# Mutations in a minibinder against an HTH marR-type domain-containing protein

Target, an HTH marR-type domain-containing protein from Clostridia: MIQDYNAIPVDTLFNQLNEKANEVYKFVMLYSQYMSEQHYYGVGIPINMVEIHTLTAIEENPGITISQLASMWQRTNSALSQTATKLEQKGYIIRRKDPNNARNVQLYATESGQELSVAHKAYDTMNVTQTLQELSRSCTPQQIDNFFYVLHAYIQLLEQDQE

Starting binder, 71 residues: MSEKEKLFAEMEELLKKLFPEETAKFLSAAFRKILGDRATVKVLRAQVNILENMVENGGKYDVEAYKAKYG

The two are predicted to dock like this:
Amino acid sequence: MIQDYNAIPVDTLFNQLNEKANEVYKFVMLYSQYMSEQHYYGVGIPINMVEIHTLTAIEENPGITISQLASMWQRTNSALSQTATKLEQKGYIIRRKDPNNARNVQLYATESGQELSVAHKAYDTMNVTQTLQELSRSCTPQQIDNFFYVLHAYIQLLEQDQE
Amino acid sequence: MSEKEKLFAEMEELLKKLFPEETAKFLSAAFRKILGDRATVKVLRAQVNILENMVENGGKYDVEAYKAKYG
Repeated sequence: MIQDYNAIPVDTLFNQLNEKANEVYKFVMLYSQYMSEQHYYGVGIPINMVEIHTLTAIEENPGITISQLASMWQRTNSALSQTATKLEQKGYIIRRKDPNNARNVQLYATESGQELSVAHKAYDTMNVTQTLQELSRSCTPQQIDNFFYVLHAYIQLLEQDQE
Repeated sequence: MSEKEKLFAEMEELLKKLFPEETAKFLSAAFRKILGDRATVKVLRAQVNILENMVENGGKYDVEAYKAKYG
């Protein structure tokens, strides 16, 4: 115990912890910018990642509600409603009232929305594969697997704090 | 061979130019599963065009070069 304290000066340990926190912050900032950028998937119009992932969730879950989408992504109903409105204005989704509960609006992908969604899923599968290959040039497979294991645990920790 | 099957075969050949063979075969199978019966010929051709763009641009999708070539 005393030897561990004497082996690592307090200022050195503080700086190491600070660097870890700063790496998380930088990653979030860079990835948030990437998510906000417009991407073209070979069909439709350029669309950002928040919109396209929302569209894919609707395409995979016909009849999903704004509340269900908000819960899925830990976002507010207002934010999801704004995204859904943009998708509807672009012709990618439609809204229908639940016949059993008129206050419960159900979302469905249009034919154009389905086309864009599957194009995105194919592109995204390839893009993730390419990213993993780029990482493999400087990281072992075990390091990459451990990163995603820890990332999953960290996501669960953050979700618990928002309950 | 159907038009869609020809396009999937073309996608696989392009993927082999971008990725190691085992990875390319994995992605080709994934594309067939994701796109399969759900994608029109138009969507499948768009995927081929993206892969061609990547082969021509060092493995990266260059949207400006894509627009210049395919409109």

The site comprised a helical stretch of the target from Glu111 to Glu134 and a loop from Tyr40 to Val43. The starting binder met the helical stretch mainly through helices 2 and 3 and nearby loops, while its Ala46, Ile50, Tyr61 and Tyr66 lay against the target loop. All structures and outcomes here were computed, and none rests on a binding measurement. Each mutant was built on, and compared with, the best design so far.

## T40R+V43L+L51Y

This mutant was predicted to be very harmful. Binder loop residue Arg40 formed salt bridges with target Glu111 and Glu115, where threonine had only grazed the latter. In binder helix 3, Leu43 shifted from target Glu115 to target Val43, and Tyr51 stayed on target Met126. Binder Leu27, Leu35 and Ile50 each lost a hydrophobic contact, suggesting that the larger side chains disturbed the fit despite new contacts elsewhere.

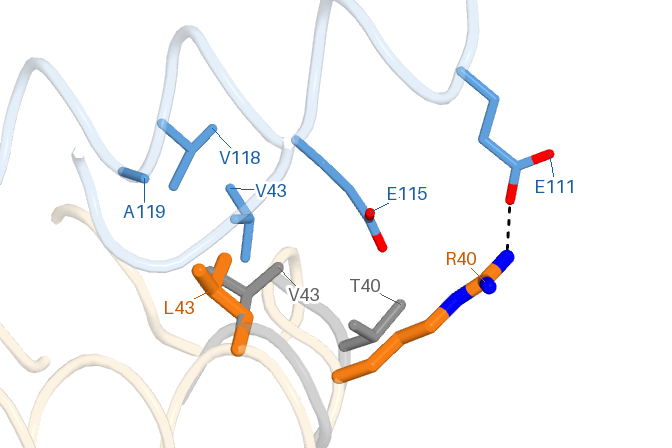
V43L and T40R near target Val43, Glu111 and Glu115, with old side chains gray, new ones orange and target residues blue. Each close-up shows one of several predicted models, with close polar atoms joined by dashes; the discussion ignores those that don't recur across predictions.

## F31Y+I34W+A46L

Enlarging these three side chains was predicted to be strongly harmful. In binder helix 2, Tyr31 hydrogen-bonded to the backbone of target Ala122 but left Met126, while Trp34 traded target Ala122 and Thr125 for Val118. Leu46, in binder helix 3, only brushed target Gly42, against which alanine had sat closely. Binder Leu27 also lost target Thr125 and Met126, so the added bulk may have displaced helix 2.

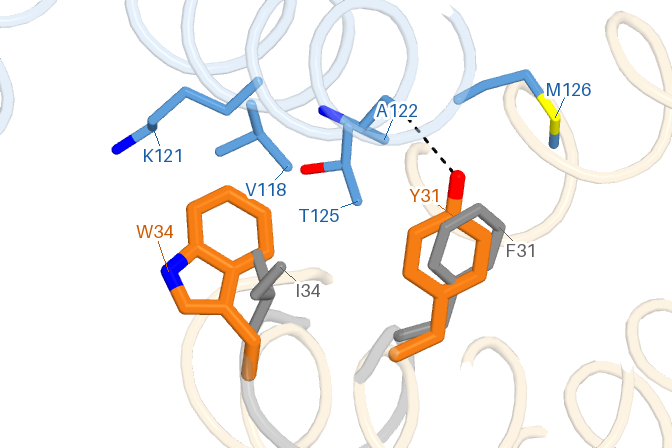
I34W and F31Y near target Val118, Lys121, Ala122, Thr125 and Met126, with the old binder laid onto the new pose.

## Q47M+K67L

The pair was predicted to be helpful and was carried forward. In binder helix 3, Gln47 had made only glancing contacts, whereas Met47 settled against target Ala122. In helix 4, Lys67 had lacked a steady partner, whereas Leu67 rested on target Tyr40. Both mutations put nonpolar side chains beside nonpolar surface, a plausible source of the gain, though their shares could not be separated.

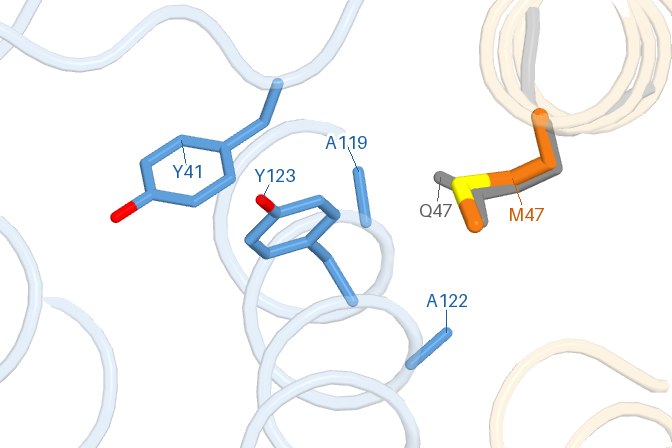
Q47M beside target Tyr41, Ala119, Ala122 and Tyr123.

## T40K

T40K was predicted to be harmless but brought no clear gain, and it was not kept. Lysine reached from the binder loop to form a salt bridge with target Glu111, and binder Thr23 gained a hydrogen bond to target Gln133. A charge pair at the rim of an interface competes with water, which may explain the lack of benefit.

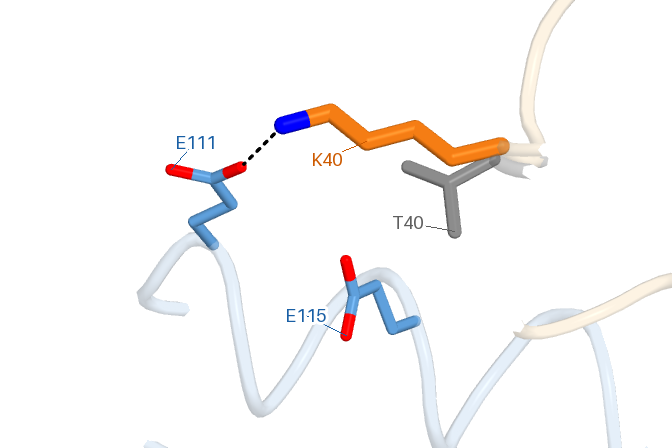
T40K beside target Glu111 and Glu115.

## L27Y

The prediction for this helix 2 mutation was strongly harmful. Binder Leu27 had touched target Thr125, Met126 and Thr129; tyrosine kept Met126 and Thr129, while binder Ile34 picked up Thr125. The backbone hydrogen bond from binder Gly59 to target Gln130 also disappeared. The long, rigid ring probably fitted this spot less well than leucine.

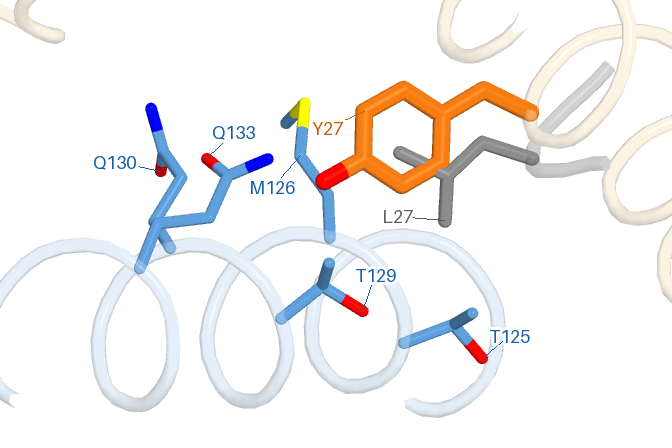
L27Y with target Thr125, Met126, Thr129, Gln130 and Gln133.

## R38I

R38I was predicted to be harmful. Binder loop residue Arg38 had formed a salt bridge with target Glu59 and a backbone hydrogen bond with Gln114, while lying against Val118. Isoleucine touched target Gln114 and Val118 and removed the like-charge pairing with Lys121, but made neither polar interaction. That relief apparently did not make up for what arginine had supplied.

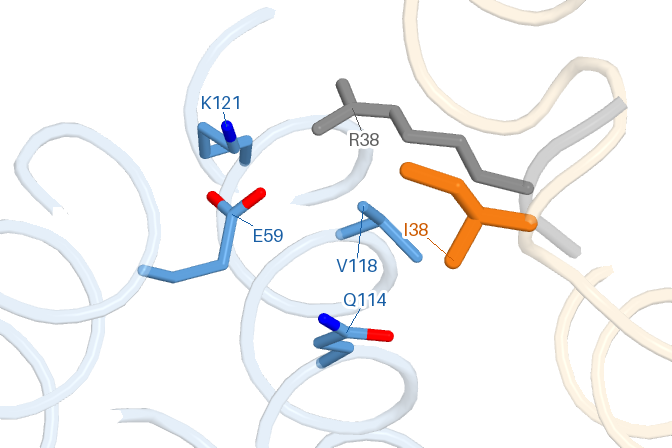
R38I among target Glu59, Gln114, Val118 and Lys121.

## F19V+Y61F

Together, these loop mutations were predicted to be harmful. Binder Phe19 had covered target Met126, Thr129 and Gln130, whereas the smaller valine reached only Gln133. Binder Phe61 lay against target Tyr40 and Tyr123 but lacked the hydroxyl that had bonded to the Tyr40 backbone. Either loss could have accounted for the result.

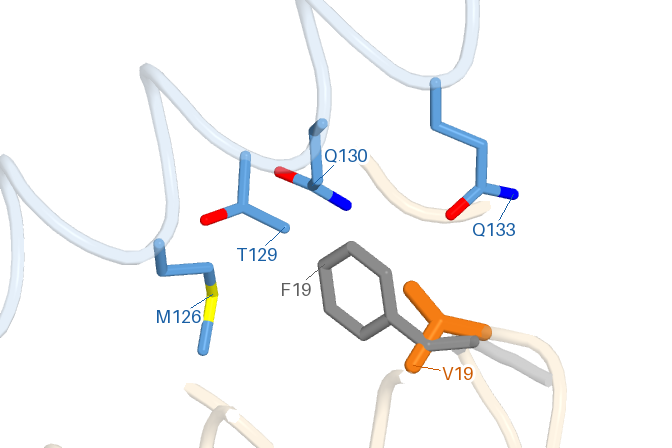
F19V near target Met126, Thr129, Gln130 and Gln133.

## F31I+I34Y

Swapping aromatic and branched side chains in helix 2 was predicted to be very harmful. Binder Ile31 only skimmed the target where phenylalanine had rested on Ala122 and Met126. Binder Tyr34 found no steady partner, giving up target Lys121 and Ala122. Binder Phe19 and Met54 also lost target Met126, suggesting that the hydrophobic cluster depended on shape as well as nonpolar character.

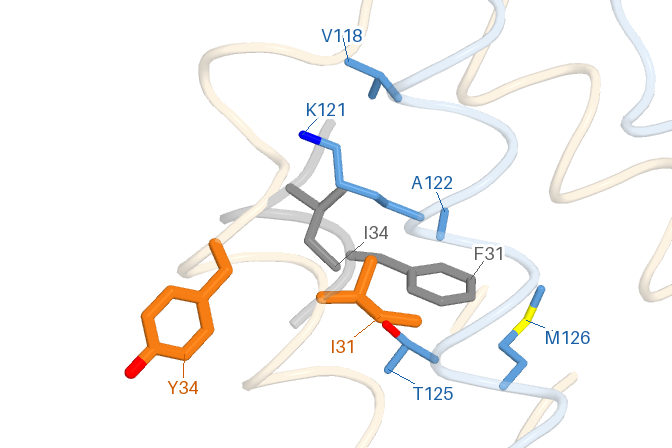
I34Y and F31I opposite target Val118, Lys121, Ala122, Thr125 and Met126.

## L35S+M54H+L67A

This combination was also predicted to be highly harmful. Ser35, in binder helix 2, retained only a trace of leucine's contact with target Val118 and none with Ala122. Binder Ala67 no longer reached target Tyr40. In binder helix 3, His54 still touched target Met126 but was more polar than methionine. Reduced hydrophobic coverage was a likely cause, although binder Arg38 also lost its salt bridge.

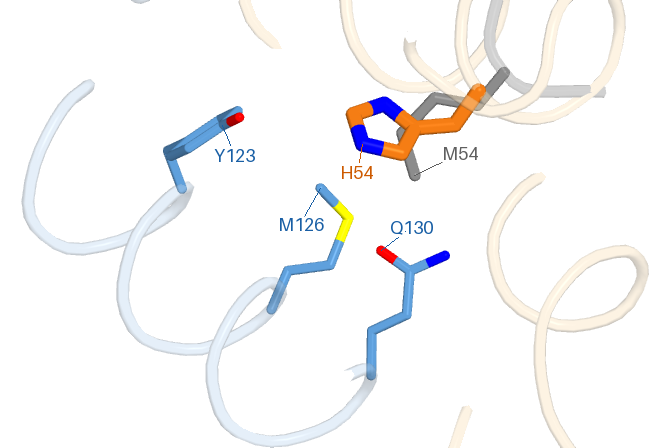
M54H beside target Tyr123, Met126 and Gln130.

## F19W+L35Q+G59R

A harmful effect was predicted for this mutant. Binder Trp19 kept target Met126 and hydrogen-bonded to Gln133 but left Thr129 and Gln130. Binder Gln35 remained on target Val118 and Ala122, placing an amide against nonpolar surface. Arg59, in a binder loop, lost the backbone hydrogen bond to target Gln130, perhaps because that loop needed glycine's flexibility. Binder Leu27 and Leu51 both came away from target Met126.

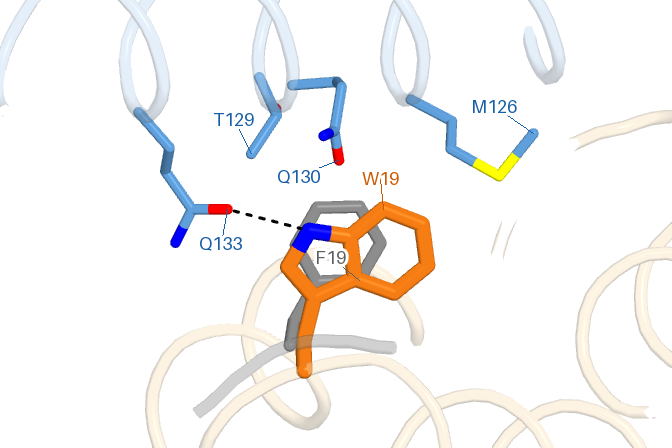
F19W with target Met126, Thr129, Gln130 and Gln133.

## L35Y

L35Y was predicted to be helpful, and the mutant became the best design so far. Like leucine, binder Tyr35 lay on target Val118 and Ala122, and its broader ring may have covered them more fully. Binder Ile34 regained target Thr125. Binder Arg38 moved away from target Lys121, at the cost of its Glu59 salt bridge and Val118 contact, so part of the effect may have been indirect.

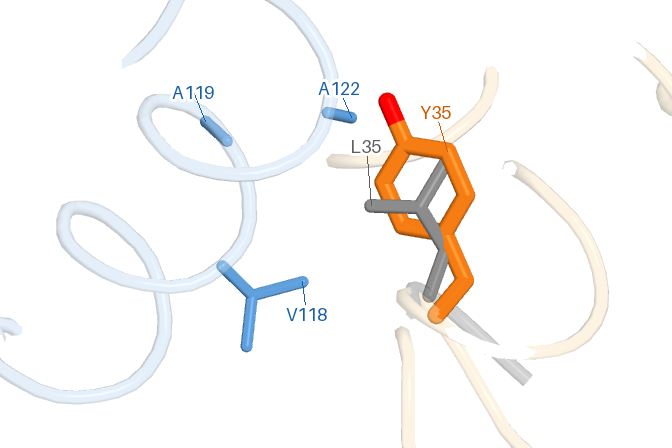
L35Y against target Val118, Ala119 and Ala122.

## P20K

This loop mutation was predicted to be harmless, with no clear benefit, and was not retained. Proline and lysine at binder position 20 both only brushed target Gln133, consistent with a peripheral position that tolerated a change in charge.

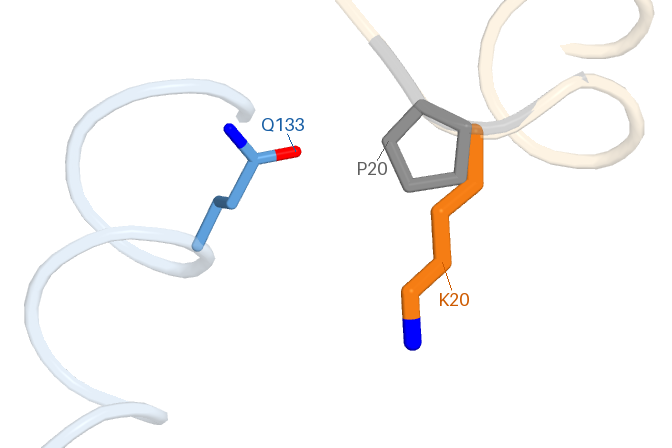
P20K near target Gln133.

## Y66W

Tryptophan at this helix 4 position was predicted to be harmful. Binder Tyr66 had rested against target Tyr40, whereas Trp66 made no steady contact. The larger indole probably could not take up the same position beside the target loop.

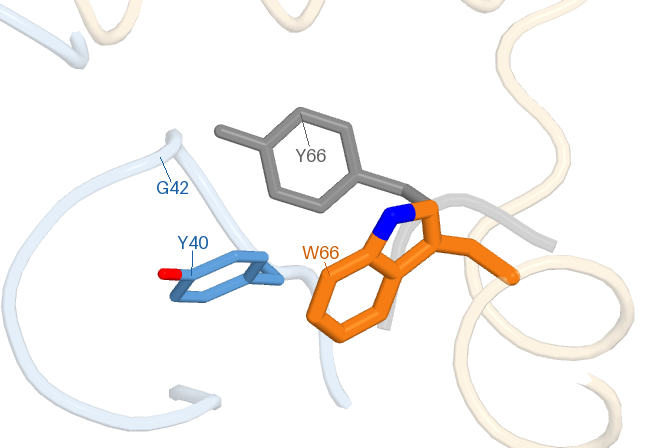
Y66W near target Tyr40 and Gly42.

## P20D+T40K+K42H

These mutations were predicted to be helpful as a set, and all were carried forward. Binder Lys40 again paired with target Glu111. In binder helix 3, His42 replaced lysine's salt bridge to target Glu115 with a hydrogen bond, while binder Asp20 stayed only marginally in touch with target Gln133. Shifting the positive charge from position 42 to 40 may have suited the glutamates. However, T40K alone had been neutral in an earlier design, and the contacts did not reveal the source of the gain.

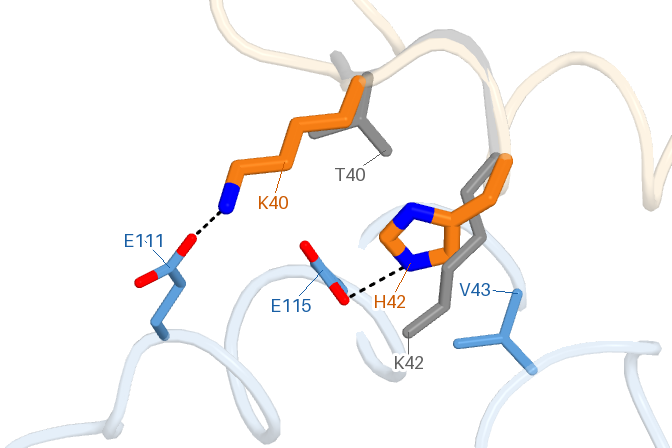
K42H and T40K with target Val43, Glu111 and Glu115.

## L15S+M47A+L67I

The predicted effect of this mutant was harmful. Binder Met47 had by then contacted target Ala122 and Tyr123, and alanine reached neither. Ser15, in binder helix 1, lost leucine's faint contact with target Met126, and binder Leu51 lost Met126 too. Binder Ile67 preserved the contact with target Tyr40. A gap at position 47 was a plausible cause, but that mutation was not tested alone.

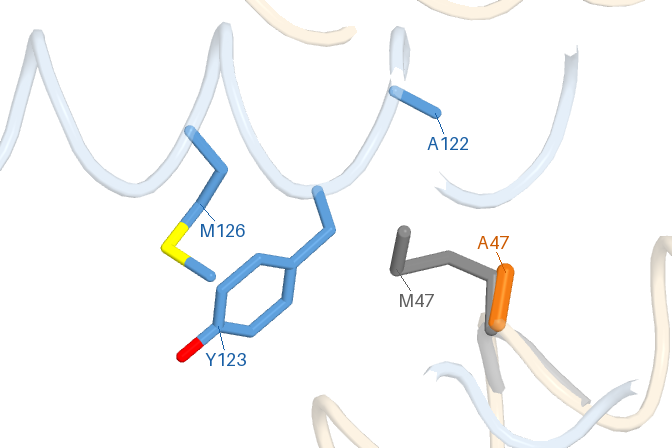
M47A opposite target Ala122, Tyr123 and Met126.

## F31L+Y35L

Replacing both helix 2 rings with leucine was predicted to be harmful. Binder Leu31 lost target Met126 and binder Leu35 lost target Val118, leaving each on Ala122, which binder Met47 no longer touched. Binder Arg38 recovered its polar contacts with target Glu59 and Gln114, apparently without offsetting the thinner packing. Because Y35L undid an earlier gain, the cost of F31L itself remained uncertain.

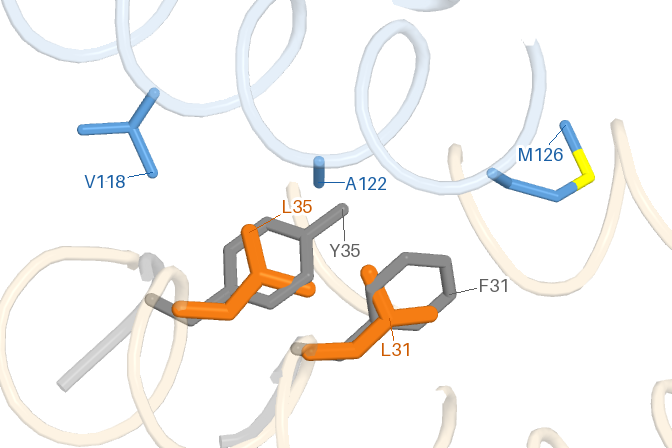
Y35L and F31L beside target Val118, Ala122 and Met126.

## L15E+L27Y+A30Q

This mutant was predicted to be harmful. In binder helix 2, Tyr27 this time kept leucine's partners, target Thr125, Met126 and Thr129, and Gln30 made firmer contact with Thr125 than alanine had. However, binder Glu15 had no steady target contact, binder Phe19 lost target Gln130 and Gln133, and binder Met47 traded target Tyr123 for Met126. As with L27Y alone, tyrosine may have unsettled nearby contacts, although the charge at position 15 could also have contributed.

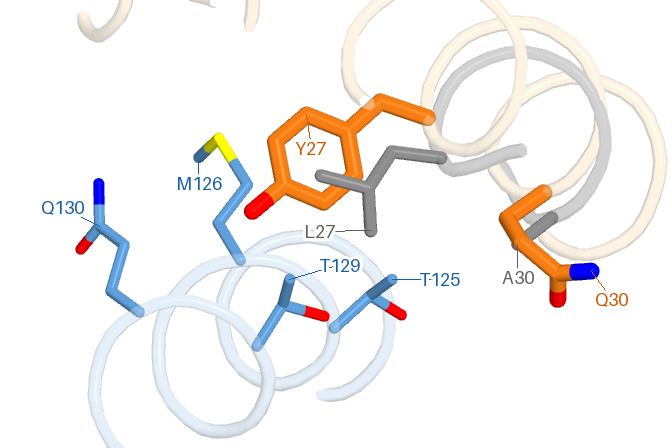
L27Y and A30Q with target Thr125, Met126, Thr129 and Gln130.

## The overall best design

The best design carried P20D+L35Y+T40K+K42H+Q47M+K67L. It was predicted to be far better than the starting binder, and its interface was modelled with confidence.

Final binder: MSEKEKLFAEMEELLKKLFDEETAKFLSAAFRKIYGDRAKVHVLRAMVNILENMVENGGKYDVEAYLAKYG

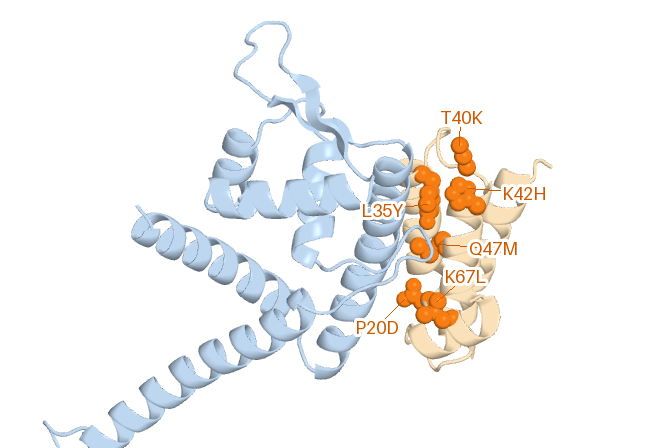
The final complex, with the target pale blue, the binder pale orange and side chains that differ from the start shown as orange spheres.

## What the predictions favored

The predictions favored closely fitted hydrophobic coverage of target Val118, Ala122, Tyr123 and Met126. Binder Phe19, Leu27, Phe31, Leu51 and Met54 surrounded target Met126, while binder Ile34 and the flexible Met47 covered Ala122. Binder position 35 did best with an aromatic tyrosine over target Val118 and Ala122. Along the target loop, the favored arrangement was a small Ala46, a nonpolar Ile50 and Leu67, and tyrosines at binder positions 61 and 66, with the Tyr61 hydroxyl bonded to the backbone of target Tyr40.

At the rim, the best design kept binder Arg38 beside target Gln114 and Gly59 bonded to target Gln130. It matched target Glu111, Glu115 and Glu134 with binder Lys40, His42 and Lys60, although adding a salt bridge was not enough by itself. Binder position 20 tolerated either charge.

The clearest single mutations to avoid were L27Y, R38I and Y66W. Evidence from combined mutants also argued against bulky rings at binder position 34, replacing Phe19 or Phe31, and small or polar side chains in place of the hydrophobic contacts at positions 35, 47 and 54. Overall, the predictions favored filling loosely contacted nonpolar surface while leaving the cluster around target Met126 intact.